The nanobody in this example covered a surface of helices, a connecting loop and a nearby strand on its target, a PqqD family protein from Hyphomicrobiales. No binding was measured; all structures and effects described here were computed.

Target sequence: MDSISEDACFEPVSNLEVSEVPDGFVIYDEPNGKVHYLNPTAAIIYSLCNGKKTVADIQSFIRSAYETDEKTELDGFFQELSDANLIVKRK

Starting nanobody: EVKLVESGGGLVQPGGSLRLSCAASGSLSSLLIVGWYRQTPGKQRDLVADIILDSLIKYGDSVKGRFTISRDNTKNTVYLQMNSLKPEDTAVYYCYGQTLLNKEYWGQGTQVTVSS

Computed backbone of the complex, before any changes:
């Protein structure tokens, strides 16, 4: 997957089982027999991928919440979640 | 389980003000996103304003500077203060909420009409 557009919206892949745990999420992908662990930051990013928030919207929130002005490291979260088939780009 | 009920809509003249309220059953603090959307007939619902984790507020471009969203967790209520209203603000306004686990809640809507 190439670069992630700031205007892109992601939504969660359907039919995953998501459980809240003290340090984030556990996501069970039964068809593929996989269990994914999301730390607190990844869990928040995943939750904001609701088909309505753009990548730019989510980055703005995370930078504000974590008092960081650095611009690019957040693309890695979207790429990792997408590569793991936890989120999918909405048209 | 959360239920959202809007109030405060009505008829107002251009340049006037209205304050919408959204009362929640269940705790607003359980919602990741709370906000307001609006819809005119034949169109999709558009973002008016939202708050993420009581931290980041975003406004739709057409209302920025005129509308203010706020929340009061002790009253379990979200507010939308609408100032300098224009005829194009006429719409049904919906309260919106989303949990951390991607469950969405919508209110029934309240009509706002801006007309001379």
């Amino acid at each position: 997957m190439d670069s992630i557009s700031e205007d892109a919206c992601f939504e969660p892949v359907s039919n995953l089982e998501v459980s809240e745990v003290p340090d984030g999420f556990v996501i069970y992908d039964e068809p593929n027999g996989k269990v994914h662990y999301l730390n607190p930051t990844a869990a928040i990013i995943y939750s904001l991928c609701n088909g309505k928030k753009t990548v730019a919207d989510i980055q703005s929130f995370i930078r504000s919440a974590y008092e960081t002005d650095e611009k690019t490291e957040l693309d890695g979260f979207f790429q990792e979640l997408s590569d793991a088939n936890l989120i999918v780009k909405r048209k | 389980e959360v239920k959202l009920v809007e109030s405060g809509g009505g008829l107002v003249q251009p340049g006037g003000s209205l304050r919408l309220s959204c009362a929640a059953s269940g705790s607003l603090s359980s919602l990741l996103i709370v906000g307001w959307y609006r819809q005119t007939p034949g169109k999709q619902r558009d973002l008016v304003a939202d708050i993420i984790l009581d931290s980041l507020i975003k406004y739709g471009d057409s209302v920025k500077g005129r509308f203010t969203i706020s929340r009061d967790n002790t009253k379990n209520t979200v507010y939308l203060q609408m100032n300098s209203l224009k005829p194009e603000d006429t719409a049904v306004y919906y309260c919106y909420g989303q949990t951390l686990l991607n469950k969405e809640y919508w209110g029934q809507g309240t009509q706002v009409t801006v007309s001379s």

Numbering runs sequentially along each chain rather than following an antibody scheme. Initially, the binder's CDR1 loop rested on target Ser47 and Leu48, CDR2 reached Leu48, Lys53, Asp57 and Phe61, and CDR3 met Phe25, Ser47, Asn50 and Lys52. Each step substituted binder residues in the parent sequence, meaning the best design up to that point.

The first step changed Leu100 to Lys in CDR3. Set against the parent sequence, the variant's predicted binding was far superior. Lysine kept leucine's backbone hydrogen bond to target Ser47 and added a salt bridge to Glu20, while the binder's pose shifted. Pairing a long, positive side chain with that acid probably explained the gain. The substitution was carried forward.

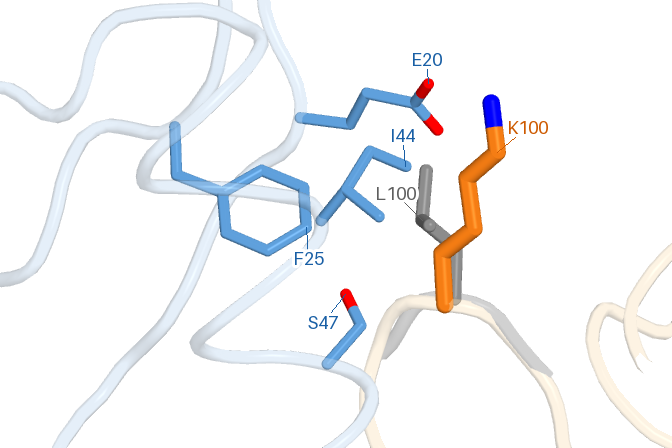
Leu100 to Lys near target Glu20, Phe25, Ile44 and Ser47, with the old side chain gray, the new one orange and target residues blue. The close-ups each come from a single predicted structure, whose polar contacts are dashed; the text follows the consensus of the predictions, so the two can differ.

The next step combined Leu32 to Ile and Ile33 to Lys in CDR1 with Leu56 to Phe in CDR2. This variant was predicted to be a far worse binder and was discarded. The original residues had lain against target Ser47, Leu48, Ser60 and Phe61, but the variant could not be placed reliably. A charge beside nonpolar Leu48 may have been costly, although no substitution could be blamed individually.

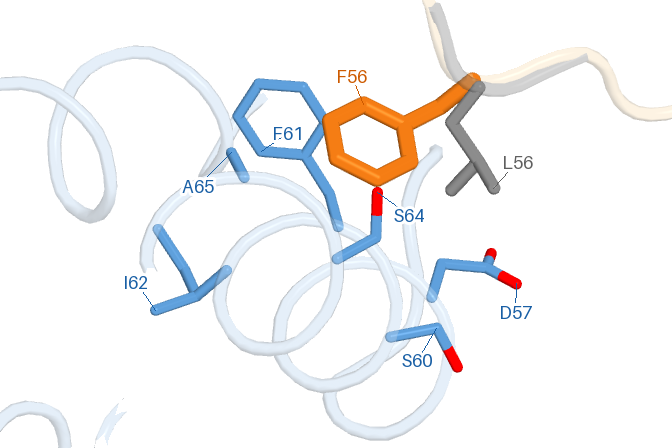
Leu56 to Phe, laid onto the earlier design's pose, near target Ser60, Phe61, Ser64 and Ala65.

With Leu56 to Val and Lys58 to Phe in CDR2, predicted binding improved. Valine stayed on target Phe61 and exchanged Ser60 for Ser64. Phenylalanine gave up lysine's salt bridge to Asp57 but lay against both Asp57 and Phe61, while binder Ile52 lost contact with Lys53. Nonpolar packing along this helix apparently outweighed the lost charge pair. Both substitutions entered the parent sequence.

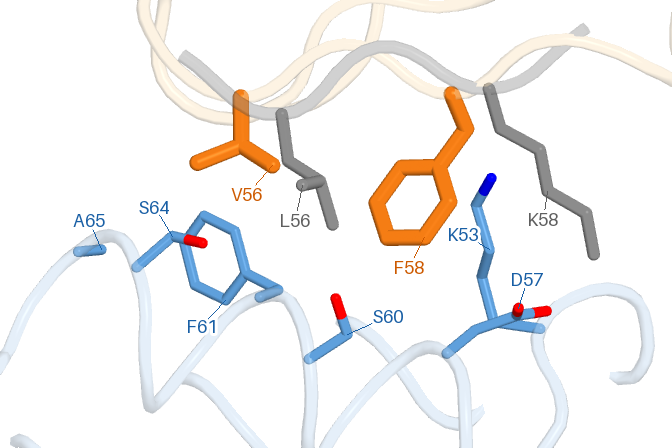
Leu56 to Val and Lys58 to Phe near target Asp57, Ser60, Phe61 and Ser64.

For Ser55 to Arg in CDR2, together with Tyr96 to Phe and Asn102 to His in CDR3, the prediction was that binding went up. Position 55 only grazed the target, first at Phe61 and then at Ala65, and position 96 remained against Lys52. Where asparagine had made only glancing contact, histidine settled against Pro12, Tyr46, Ser47 and Asn50 and hydrogen-bonded to the backbone of Tyr46, Ser47 and Cys49. Its polar ring was a plausible contributor, though its effect was not isolated. All three substitutions were kept.

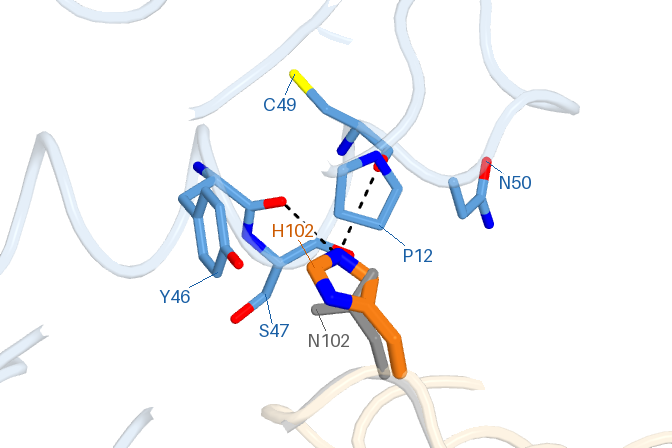
Asn102 to His near target Pro12, Tyr46, Ser47, Cys49 and Asn50.

Lys100 to Ile and His102 to Pro were then compared jointly with the parent sequence, and modelled binding was far inferior. Isoleucine touched target Phe25 but could not pair with Glu20. Proline, which has no hydrogen bond donor, retained only packing against Tyr46 and Ser47. The loss of these polar links probably accounted for the decline, and the pair was rejected.

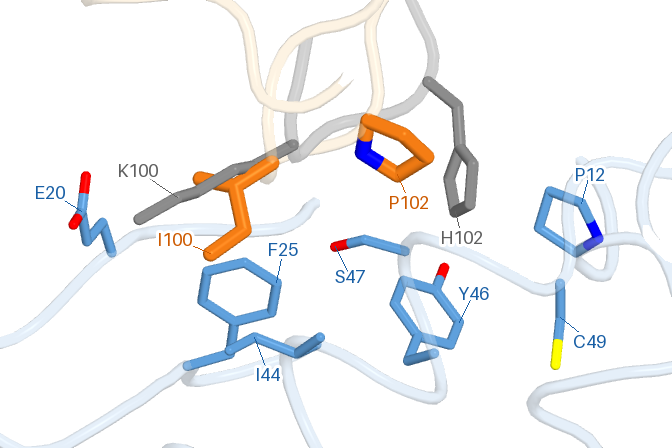
Lys100 to Ile and His102 to Pro near target Glu20, Phe25, Tyr46 and Ser47.

The Leu101 to Tyr variant, altered in CDR3, was expected to be about as good a binder as the parent sequence. Tyrosine covered target Val18 and Phe25, as leucine had, and added a hydrogen bond to Glu20. That bond may only have replaced one with water. Leucine was retained.

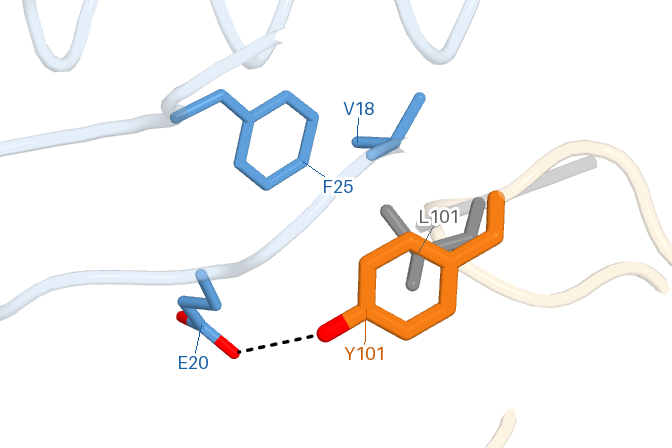
Leu101 to Tyr near target Val18, Glu20 and Phe25.

When Ile52 was changed to Val in CDR2, predicted binding stayed roughly where it was. The shorter side chain still reached target Leu48 and Phe61, suggesting that this nonpolar patch could spare a methyl group. The parent sequence was unchanged.

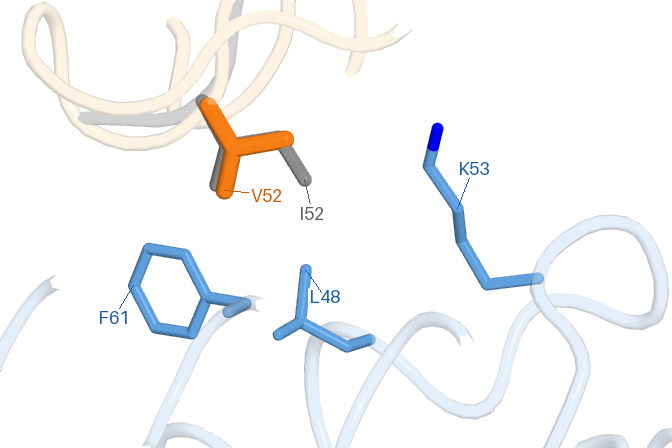
Ile52 to Val near target Leu48, Lys53 and Phe61.

For Leu101 to Ile, computed binding was essentially flat. Isoleucine kept target Val18 but lost Phe25, which binder Lys100 now touched. The strand surface seemed undemanding about side-chain shape, and leucine again stayed.

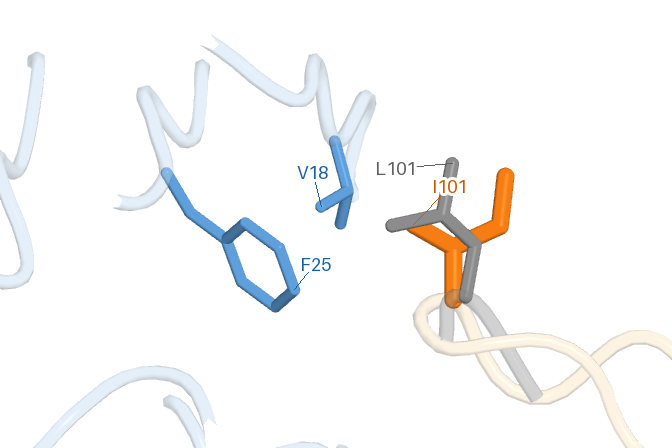
Leu101 to Ile near target Val18 and Phe25.

A variant carrying Asp50 to Trp and Phe58 to Val in CDR2 was far inferior to the parent sequence in predicted binding. Aspartate had formed a salt bridge with target Lys53, and phenylalanine had covered Asp57, Ser60 and Phe61. No dependable pose emerged, so the lost charge, added bulk and smaller helix-facing residue were all possible causes. Neither substitution was kept.

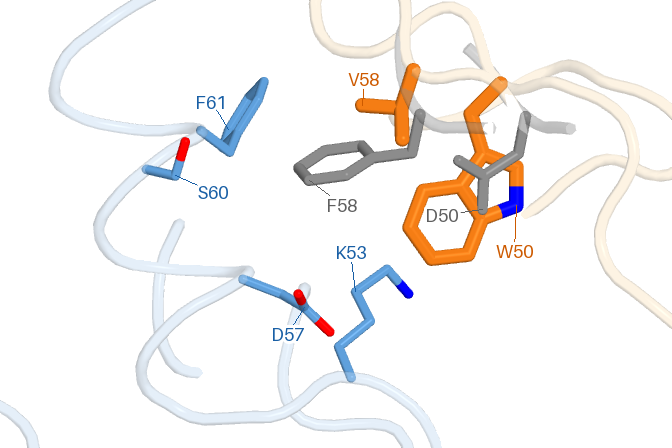
Asp50 to Trp and Phe58 to Val near target Lys53, Asp57, Ser60 and Phe61.

Phe58 to Arg with His102 to Tyr gave what was predicted to be a far worse binder. The pair replaced both the ring on target Phe61 and the ring bonded to the backbone around Ser47. Arginine might in principle have paired with Asp57, but the complex was too uncertain for contacts to explain the result. The variant was dropped.

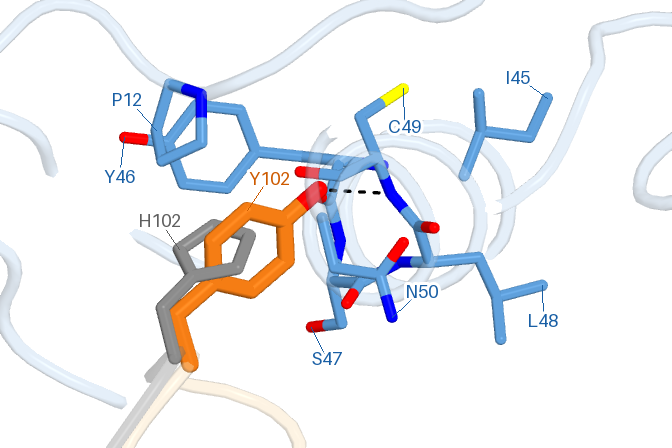
His102 to Tyr near target Pro12, Tyr46, Ser47, Cys49 and Asn50.

With Leu32 to Gly and Phe58 to Tyr, modelled binding became much worse. Glycine, lacking a side chain, lost leucine's hold on target Ser47 and Leu48. Tyrosine left Ser60 and Phe61 and only brushed Lys53 and Asp57. Packing had thinned at both positions, so the added hydroxyl could not be singled out. The parent sequence stood.

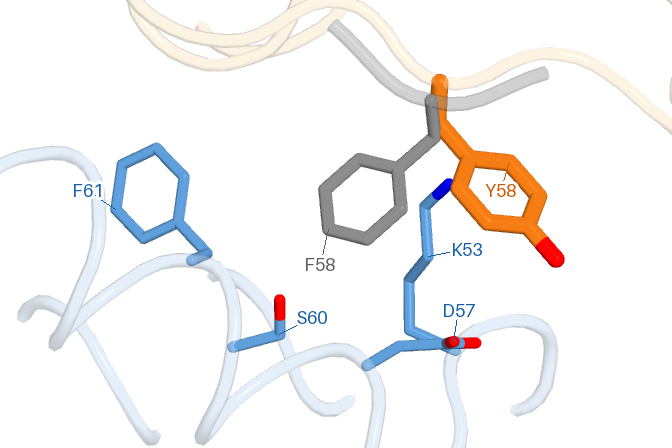
Phe58 to Tyr near target Lys53, Asp57, Ser60 and Phe61.

The prediction for His102 to Trp was that binding held about level. Tryptophan preserved histidine's packing, extended it to target Val18 and hydrogen-bonded to the backbone of Ser47 and Cys49, though no longer Tyr46. Both rings carry an NH donor, which may explain why either served. Histidine was retained.

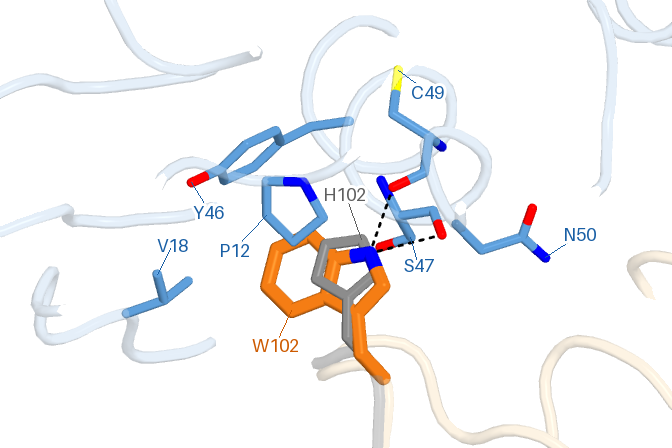
His102 to Trp near target Pro12, Val18, Tyr46, Ser47, Cys49 and Asn50.

Set against the parent sequence, Gln98 to Leu in CDR3 showed far inferior predicted binding. Glutamine had hydrogen-bonded to target Asn50 and the backbone of Ser47, whereas leucine merely rested on Asn50. Binder Phe96 also lost Lys52, and His102 lost Asn50. A nonpolar group of similar size evidently could not replace the amide, and glutamine stayed.

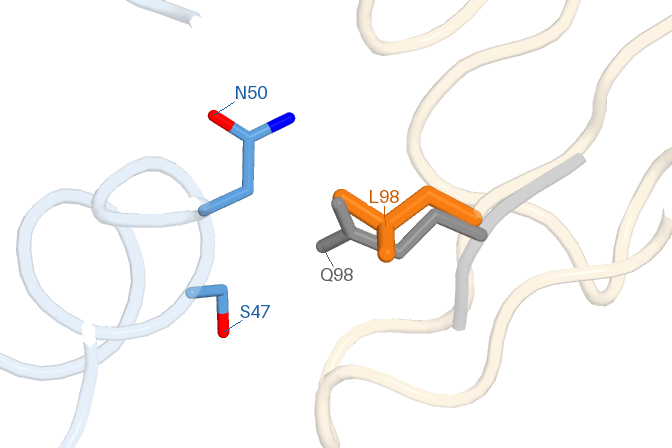
Gln98 to Leu near target Ser47 and Asn50.

The variant combining Asp50 to Glu, Phe58 to Ile and His102 to Gly was computed to be a worse binder. Glutamate kept the salt bridge to target Lys53, but isoleucine touched only Phe61 and glycine made no lasting contact. Binder Tyr37, in the framework, and Phe96 both lost Lys52. Removing the rings probably contributed, although the effects were not separable. None was carried forward.

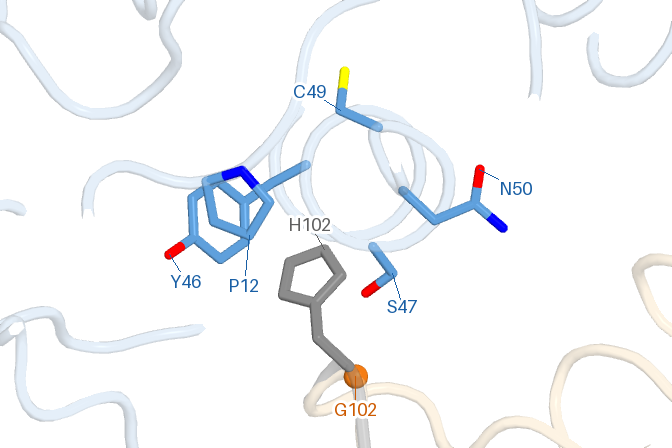
His102 to Gly near target Pro12, Tyr46, Ser47, Cys49 and Asn50.

When His102 to Pro was made alone, predicted binding worsened. Proline only skimmed target Tyr46 and Ser47, and histidine's hydrogen bonds disappeared. The decline was smaller than when Lys100 to Ile accompanied it, suggesting that both His102 and Lys100 mattered. Proline was rejected.

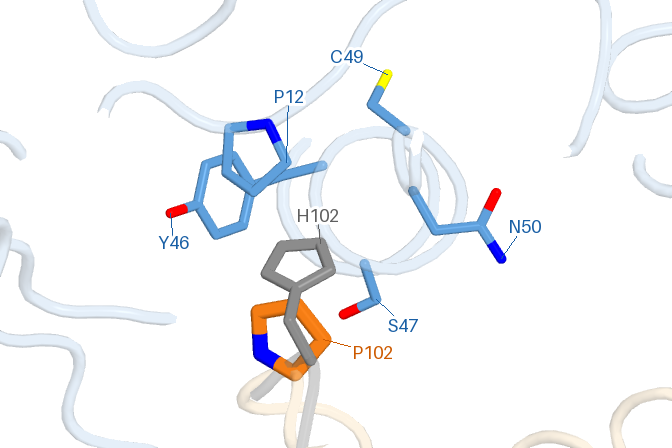
His102 to Pro near target Pro12, Tyr46, Ser47, Cys49 and Asn50.

For Glu104 to Tyr in CDR3, expected binding was about flat. The salt bridge to target Lys52 gave way to packing on Asn50, while binder Trp106 gained contact with Lys52. The new packing may have compensated, or the charge pair may have contributed little. Glutamate was retained.

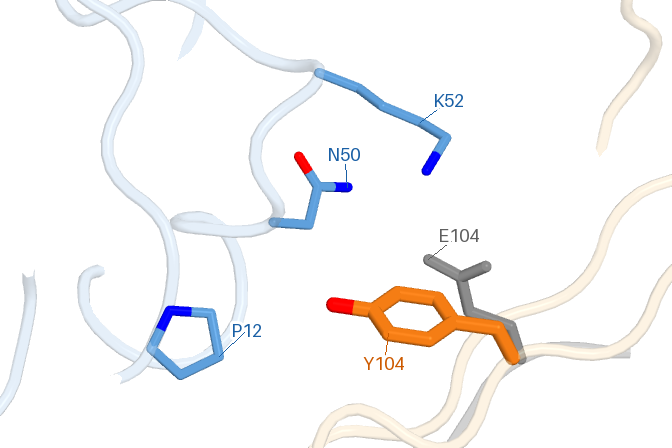
Glu104 to Tyr near target Pro12, Asn50 and Lys52.

Asp50 to Glu and Leu53 to Pro, both in CDR2, were compared together with the parent sequence, and predicted binding was inferior. The salt bridge to target Lys53 survived, but proline scarcely reached Phe61, where leucine had packed. Proline may also have constrained the loop, though a cost from the longer acid could not be excluded. Both were discarded.

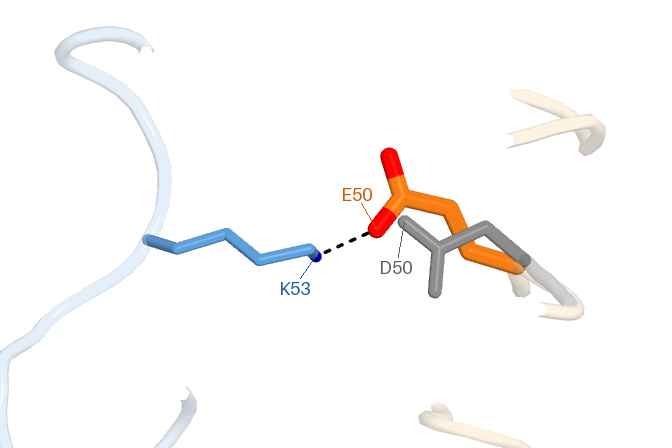
Asp50 to Glu near target Lys53.

Leu53 to Gln with Leu101 to Phe was modelled as about as good a binder as the parent sequence. Glutamine maintained packing on target Phe61, and phenylalanine added Glu20 to the existing contacts with Val18 and Phe25. Both positions appeared tolerant of side chains that preserved contact, but neither substitution was adopted.

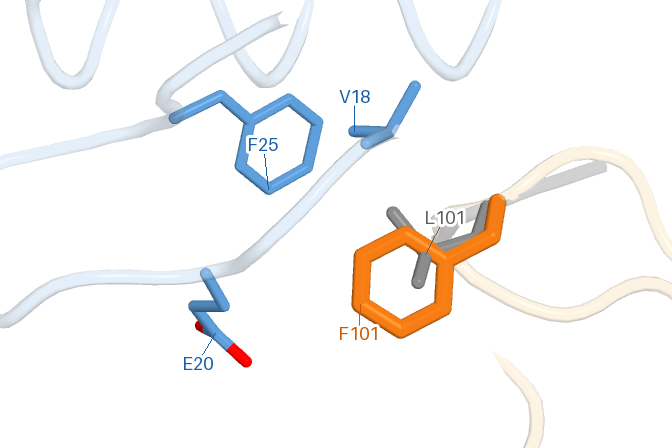
Leu101 to Phe near target Val18, Glu20 and Phe25.

With Leu32 to Asn, predicted binding became far worse. Leucine had packed against target Ser47 and Leu48, which the polar asparagine hardly touched. This isolated substitution suggested a need for nonpolar packing there, consistent with the earlier glycine variant. Leucine was retained.

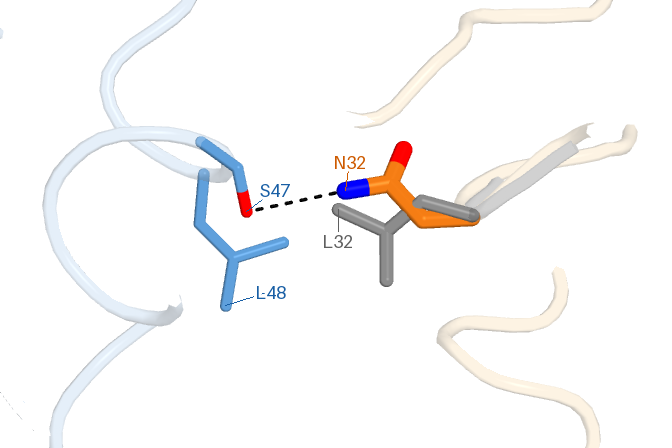
Leu32 to Asn near target Ser47 and Leu48.

The best design overall therefore carried Ser55 to Arg, Leu56 to Val, Lys58 to Phe, Tyr96 to Phe, Leu100 to Lys and Asn102 to His. It was predicted to bind far better than the starting nanobody, with a confidently modelled interface.

Final nanobody: EVKLVESGGGLVQPGGSLRLSCAASGSLSSLLIVGWYRQTPGKQRDLVADIILDRVIFYGDSVKGRFTISRDNTKNTVYLQMNSLKPEDTAVYYCFGQTKLHKEYWGQGTQVTVSS

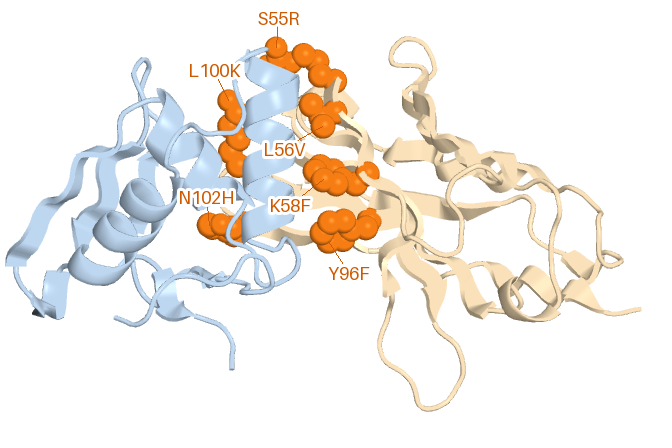
The final complex, with the target pale blue, the binder pale orange and side chains that differ from the start as orange spheres.

The predictions favored a binder that supplied hydrogen bonds around target Ser47 to Asn50, through an amide at binder position 98 and a ring with an NH donor, histidine or tryptophan, at 102. They also favored lysine at 100 opposite target Glu20 and leucine at 32 against Ser47 and Leu48. Along the target helix bearing Phe61, valine at 56 with phenylalanine at 58 was preferred. Every variant that replaced Phe58 or Asp50, the partner of target Lys53, fared worse, though always alongside other substitutions.

Binder position 101 accepted several aliphatic and aromatic residues, 52 accepted valine, and 104 could give up its charge for tyrosine, all without predicted gain. The clearest things to avoid were a small polar residue at 32, a nonpolar replacement for Gln98 and proline at 102, each of which stripped away packing or hydrogen bonds around target Ser47.